Substitutions in a minibinder against a Virgibacillus SLAP domain-containing protein

Target: MQKLKFHPAWERTLSAKDRTQIESIFQDSKLSSEEQIQFTPVWQATNYKKELLITVLIHNTGKTAFTFDNQKMAYTQNGETIAESTFTLPVSIHEQTSMPWTFIFPTGSFSKKETYHSGTLAMKDF

Starting binder: SSEEEEKDKKEFMVLINIFYQIFYLYVRKNGGDDPKADEYEEKFKKLEEGGPNPDNLKELRKLIKEFRKEFFGDDVEELEEELD

Structure prediction before any mutation:
């Protein structure tokens, strides 16, 4: 059964209200058995360095842990790719586990037009 | 050692991710300029720019702990019922 897990350091920060909000997003996620790694958007922001911050739930629906190692990623809005970069995460995503993570796209790796609502994060093989 | 440096780099990435998550969660929920939150962001900025070394890791852990205490309460989630 898929589980929602938080990194221990982050979990100690969450209020009950914030946890409930993220749990609701998790419950509403439409997960496919055909993809091991899937993403549900949570929010986006731009930091002081003008980098694009994409916070998602990472879902590992498979039976083995997954590690992001030089993994190409793209963020798409309305069918248009607006950000691309490569990521190595310092944590593995355990089997049957969903975890929040913020992907940080460097300045210059994305178009400047952005929205604070929704887009789709995806892994690219190429 | 090279092994300790790699461990420090990994922790640094996690701590940066944690700070961004809690900071922007706070800003989103409170909707405005808060000079006290801005002070924390300025400290974070210097630590992030300084990179993953033992001193910066120590300061970043401290910053996150202080931010959590100041803006989210230390360890207590409260459920309150309205009384009639």
């Amino acid at each position: 059964m898929q589980k929602l897990k938080f990194h221990p350091a982050w979990e100690r920060t969450l209020s009950a209200k914030d946890r409930t909000q993220i749990e609701s997003i998790f419950q509403d996620s439409k997960l496919s058995s055909e993809e091991q790694i899937q993403f549900t958007p949570v929010w986006q922001a731009t930091n002081y360095k003008k980098e694009l911050l994409i916070t998602v739930l990472i879902h590992n629906t498979g039976k083995t842990a997954f590690t992001f190692d030089n993994q190409k990623m793209a963020y798409t809005q309305n069918g248009e790719t607006i950000a691309e970069s490569t990521f190595t995460l310092p944590v593995s995503i355990h089997e049957q586990t969903s975890m929040p993570w913020t992907f940080i796209f460097p300045t210059g790796s994305f178009s400047k037009k952005e929205t604070y609502h929704s887009g789709t994060l995806a892994m690219k093989d190429f | 050692s090279s092994e300790e440096e790699e461990k420090d780099k990994k922790e640094f990435m996690v701590l940066i991710n944690i700070f961004y998550q809690i900071f922007y969660l706070y800003v989103r929920k409170n909707g405005g300029d808060d000079p006290k939150a801005d002070e924390y962001e300025e400290k974070f900025k210097k630590l992030e720019e300084g990179g993953p070394n033992p001193d910066n890791l120590k300061e970043l852990r401290k910053l996150i702990k202080e931010f959590r205490k100041e803006f989210f309460g230390d360890d207590v989630e409260e459920l309150e019922e309205e009384l009639d």

All structures and binding effects described here are computed predictions, not measurements.

Mutant 1. In predicted binding, I22M/F72I is hard to distinguish from its parent, the best design so far and here the starting binder. In the binder's first helix, I22 only grazes target T13, and methionine makes no lasting contact. Isoleucine at loop position 72 just reaches target S15. The pose shifts, but both side chains remain peripheral.

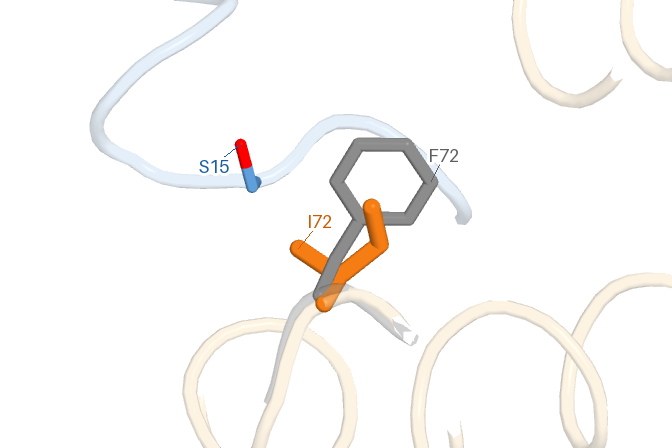
F72I beside target S15, with the old binder overlaid on the new pose; in close-ups, old side chains are gray, new ones orange and target residues blue. Each close-up shows one of several predicted models, with close polar atoms joined by dashes; the text counts only contacts that most of the models share.

Mutant 2. In the V14I/Q21P/Y24N/K45D mutant, predicted binding is weaker than in the parent. No reliable pose emerges. The parent's V14 sits against target H7 and W101, Q21 against target W10, Y24 against target W43, A45 and L53, and K45 against target Y48. Proline may disrupt the first helix, but the substitutions cannot be separated.

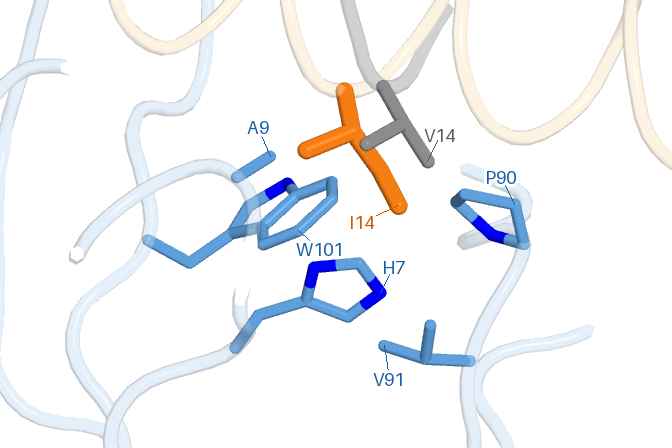
V14I with target H7, A9, P90, V91 and W101.

Mutant 3. Against the parent, R28H/E41A is predicted to leave binding about unchanged. Binder R28 and E41 give up faint contacts with target W43 and Y48, respectively. Binder R68 gains a hydrogen bond to target S15 and a salt bridge to target D18, with no evident net benefit.

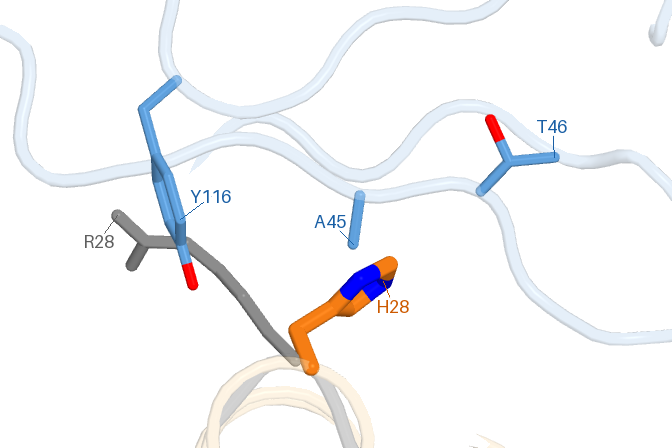
R28H near target A45, T46 and Y116, with the old binder overlaid on the new pose.

Mutant 4. With F44L/K45Y in place, the binder roughly matches the parent in predicted affinity. Both original residues, in the second helix, rest on Y48 in a target loop. Leucine loses that contact, while tyrosine hydrogen-bonds to target N47 and lies against target K49, perhaps an even trade.

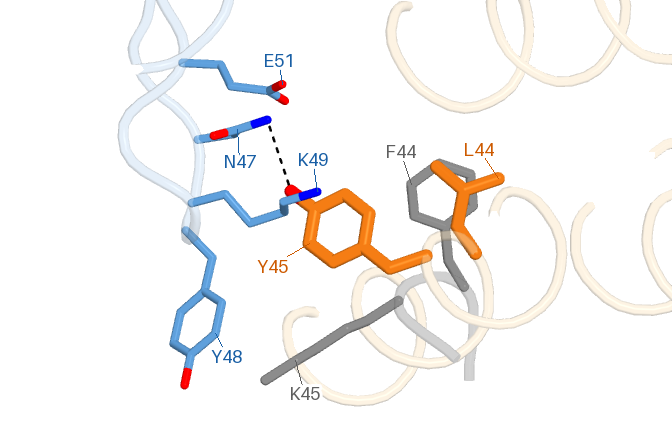
F44L/K45Y with target N47, Y48, K49 and E51.

Mutant 5. Judged against the parent, the Y24L/K45D mutant's modelled hold on the target is far firmer. Leucine keeps the tyrosine's contacts with target strand residues W43, A45 and L53 and adds Q44. Aspartate replaces a positive charge with a negative one, forming a salt bridge to target K49 and a hydrogen bond to target Y48. The pose shifts, bringing binder M13 onto target T88 and L89 and letting binder N17 hydrogen-bond to target W10. A compact hydrophobe and a complementary charge could both contribute. This mutant becomes the parent.

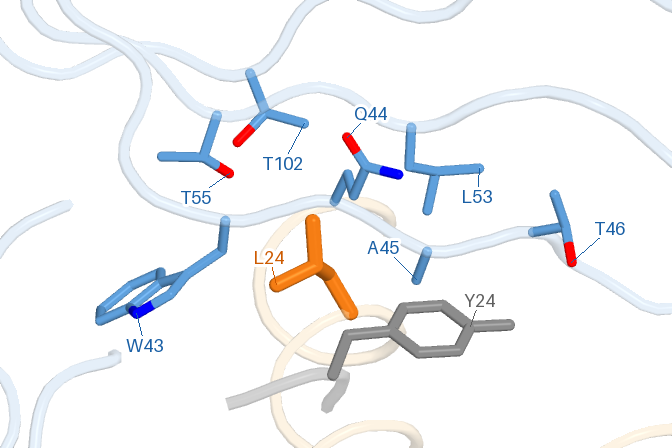
Y24L with target W43, Q44, A45, L53 and T55.

Mutant 6. V14Y/L24E is predicted to bind more loosely than the parent. Tyrosine keeps the valine's contact with target P90 but loses H7. Glutamate retains only target L53 from the leucine's patch, and the pose moves. A carboxylate on this largely nonpolar surface is likely costly, and the larger ring at binder position 14 may also fit badly.

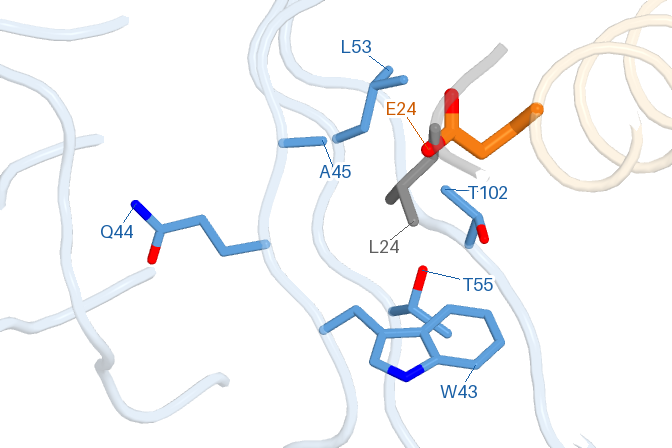
L24E with target W43, Q44, A45 and L53.

Mutant 7. In the N17T/Q21Y mutant, binding is computed to be weaker than in the parent. Threonine preserves the asparagine's hydrogen bond to target W10 and stays against target W101 and T102. Tyrosine reaches target L14 but loses the glutamine's hydrogen bonds to target T55 and T102. Binder M13 also leaves target T88 and L89, so the ring may be displacing the helix.

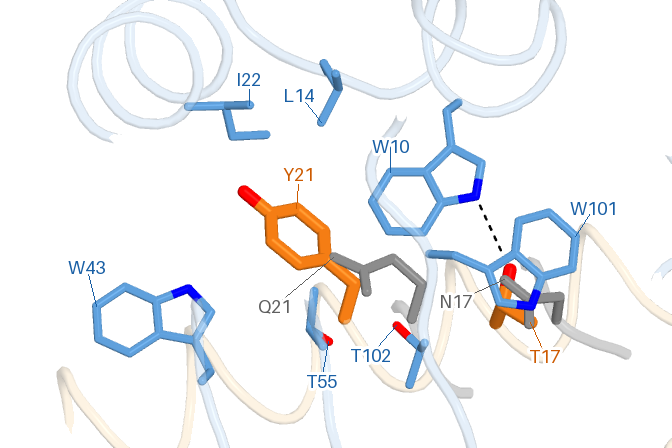
N17T/Q21Y with target W10, L14, W43, T55, W101 and T102.

Mutant 8. Against the parent, N17Y/D45W is predicted to make a poorer binder. Tyrosine turns toward the target's T88 to P90 loop, abandoning the asparagine's hydrogen bonds to target W10 and the T102 backbone. Tryptophan still touches target K49 but cannot form the salt bridge, and the hydrogen bond to target Y48 goes too. Added bulk apparently does not repay these polar losses.

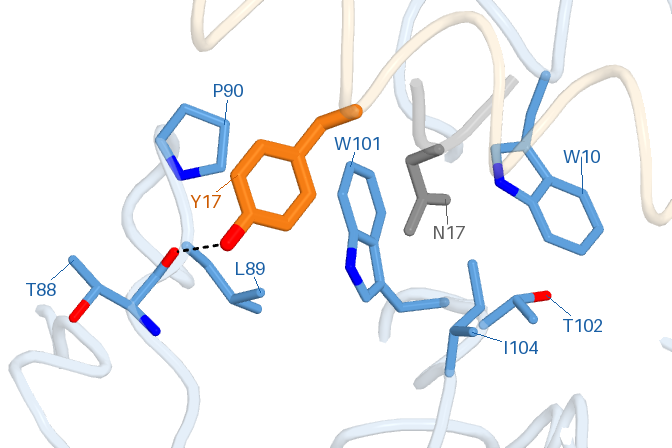
N17Y with target W10, T88, L89, P90, W101 and T102.

Mutant 9. With Q21L/E78G in place, the binder is expected to outperform the parent. Leucine gives up the glutamine's hydrogen bonds to target T55 and T102 and nestles among target W10, T13, L14 and W43. This mostly hydrophobic pocket plausibly suits a branched aliphatic side chain. Position 78, in the binder's fourth helix, has no stable target contact before or after, though an indirect effect remains possible. Both substitutions carry forward into the new parent.

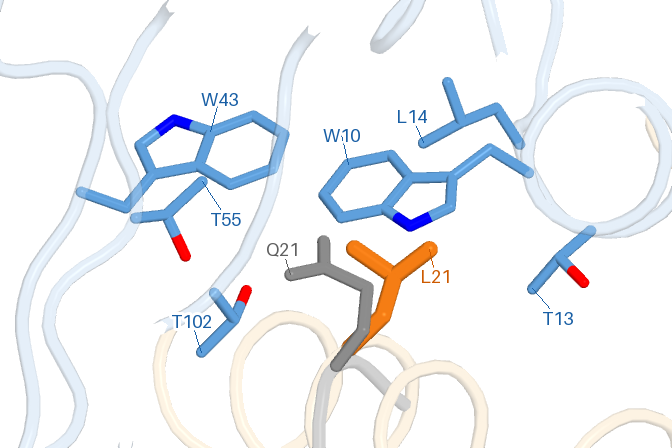
Q21L with target W10, T13, L14, W43, T55 and T102.

Mutant 10. Judged against the parent, L21M/E41R has a looser predicted grip. Methionine stays in the leucine's pocket but misses target W43. Binder E41 had rested on target Y48; arginine instead pairs with target E51 while approaching the like charge of target K49. Poorer pocket filling and repulsion are both plausible causes.

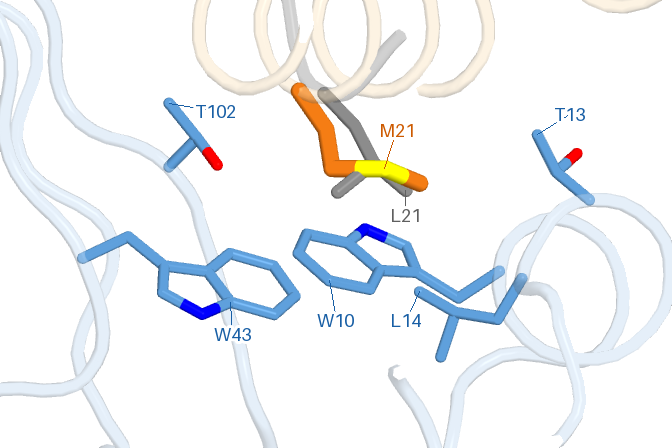
L21M with target W10, T13, L14 and W43.

Mutant 11. V14Q/L24Y/D38S/E82N is predicted to bind far more loosely than the parent. It yields no dependable pose. Glutamine puts a polar group where valine met target H7 and P90, and tyrosine restores the starting bulk over target A45 and L53. Binder D38 had only brushed target Y48 and E82 had no stable contact, so the first two substitutions are the likelier causes.

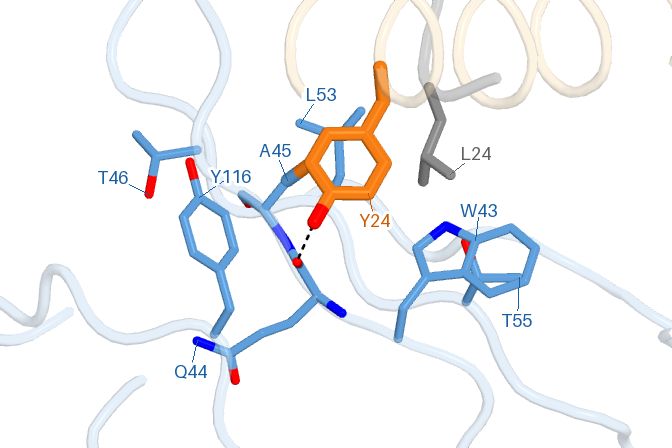
L24Y with target W43, Q44, A45 and L53.

Mutant 12. In the K10Y/M13W mutant, modelled binding is much weaker than in the parent. Tyrosine extends the lysine's contact with target P90 to H7 and V91, while tryptophan keeps P90 but loses the methionine's contacts with target T88 and L89. Farther along, binder L21 leaves target L14 and binder F23 leaves target L53. Large rings near the start of the helix may pry it out of position.

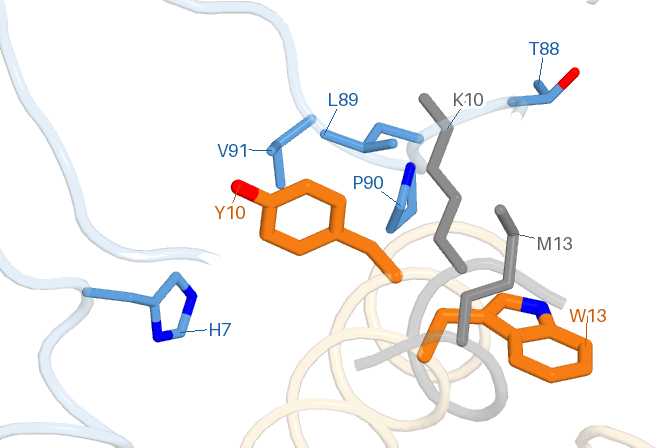
K10Y/M13W with target H7, T88, L89, P90 and V91.

Mutant 13. Against the parent, G78A/E81L is predicted to leave affinity much the same. Neither original residue engages the target steadily. Both replacements skim target R12, and alanine also skims target L14, apparently too lightly to matter.

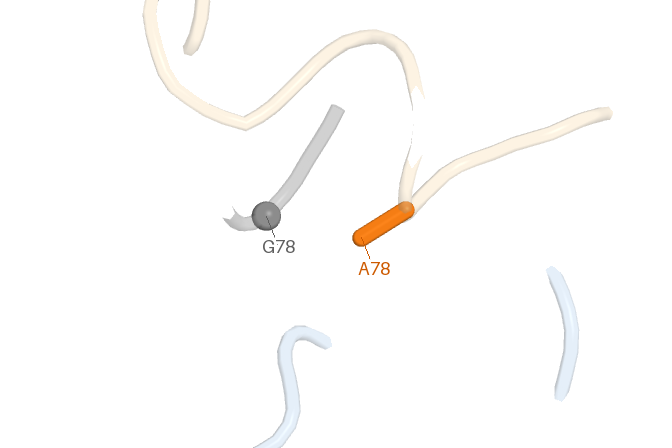
G78A, with the old binder overlaid on the new pose and no target residue near enough to draw.

Mutant 14. With I18E/L21Y in place, the binder falls far short of the parent in predicted affinity. No credible pose is found. Glutamate brings a charge to where isoleucine covered A9, W10 and T13 on the target's helix, and tyrosine may overfill the leucine's adjoining pocket. Tyrosine at binder position 21 also accompanied the decline in mutant 7, though it is never tested alone.

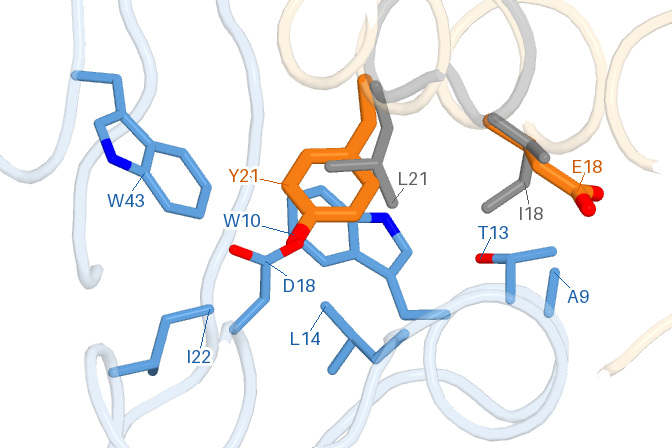
I18E/L21Y with target A9, W10, T13, L14 and W43.

Mutant 15. Judged against the parent, M13Q/E82D has a computed hold that is neither firmer nor looser. Glutamine keeps the methionine's contact with target P90 and trades packing on target T88 and L89 for a hydrogen bond to the T88 backbone. Binder position 82 stays out of the interface. The parent is kept.

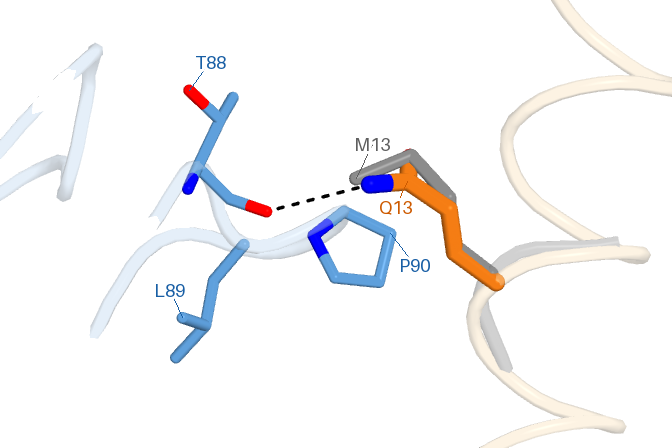
M13Q with target T88, L89 and P90.

Mutant 16. M13Q/I18V/L25S/D38K is predicted to bind more tightly than the parent. Glutamine behaves as in mutant 15, suggesting that the gain depends on the other substitutions. Valine keeps the isoleucine's contacts with target A9 and T13 but not W10. Serine hydrogen-bonds to target D18, a charged group that leucine merely leaned on, and gives up target W43. Lysine settles on target Y48, which aspartate hardly reached. Binder Y20 also engages target N47, and binder F23 meets target Y48. All four substitutions pass into the new parent.

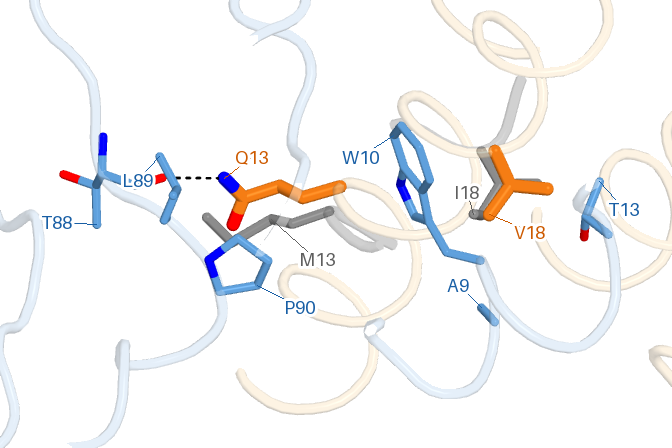
M13Q/I18V with target A9, W10, T13, T88, L89 and P90.

Mutant 17. In the V14I/D74E mutant, predicted binding is weaker than in the parent. Isoleucine touches target H7 and P90 just as valine does, and binder position 74 has no stable contact either way. Binder F23 and G32 lose their contacts with target Y48, but the local contacts do not explain why.

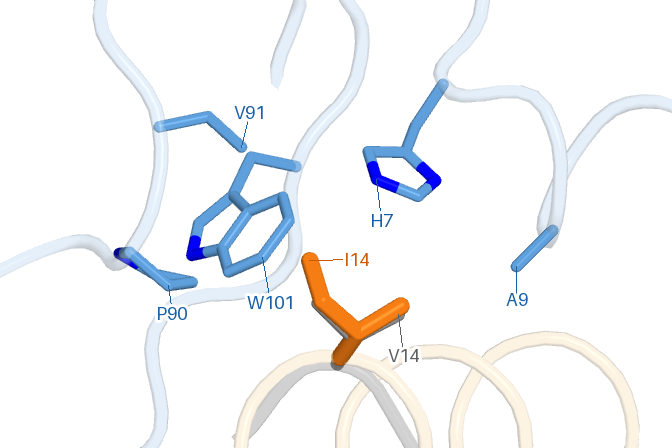
V14I with target H7, A9, P90, V91 and W101.

Mutant 18. Against the parent, N17D/S25E is expected to make a poorer binder. Aspartate reproduces the asparagine's contacts with target W10, W101 and T102, although burying its charge may carry a cost. Glutamate exchanges the serine's hydrogen bond to target D18 for one to target S15, and likely suffers repulsion from D18.

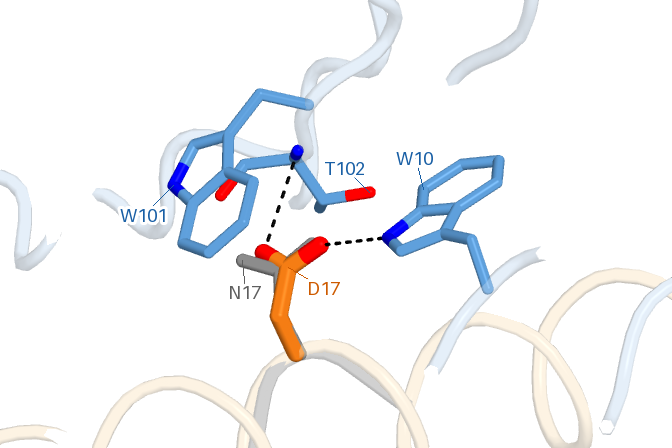
N17D with target W10, W101 and T102.

The best design overall is mutant 16, predicted to bind far better than the starting binder. It carries M13Q/I18V/Q21L/Y24L/L25S/D38K/K45D/E78G.

Final binder: SSEEEEKDKKEFQVLINVFYLIFLSYVRKNGGDDPKAKEYEEKFDKLEEGGPNPDNLKELRKLIKEFRKEFFGDDVEGLEEELD

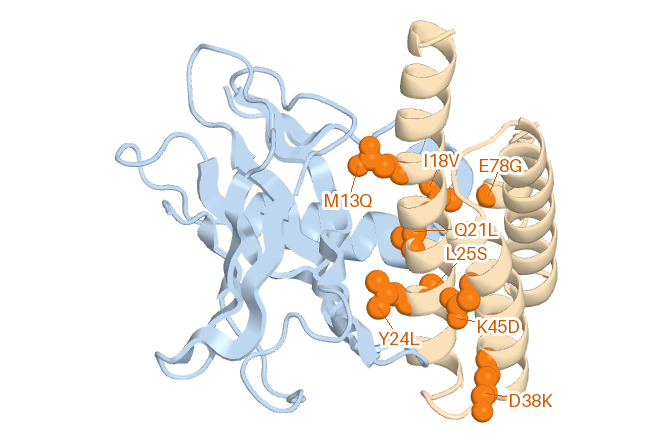
The final complex, with the target pale blue, the binder pale orange and side chains that differ from the start as orange spheres.

The substitutions were all tested in combination, so preferences at single positions are inferences. The predictions favor a first helix that presents compact hydrophobic side chains: binder V14 against target H7 and P90, valine or isoleucine at 18 against target A9 and T13, L21 in the pocket of target W10, T13, L14 and W43, and L24 over target A45 and L53. Binder Y20 and F23 add aromatic packing around target N47 and L53.

Among polar contacts, the predictions favor binder N17 bonding to target W10 and the T102 backbone, a small neutral partner such as binder S25 for target D18, and an acid at binder position 45 facing target K49. Binder K38 and E41 cover target Y48, and position 13 accepts methionine or glutamine.

The changes to avoid are those found in mutants with weaker predicted binding: large aromatics at binder positions 10, 13, 14, 17, 21 and 24, acids at 17, 18, 24 and 25, arginine at 41, and proline within the first helix. The substitutions tried at binder positions 22, 72 and 81, on the fringe of the interface, bring no predicted gain.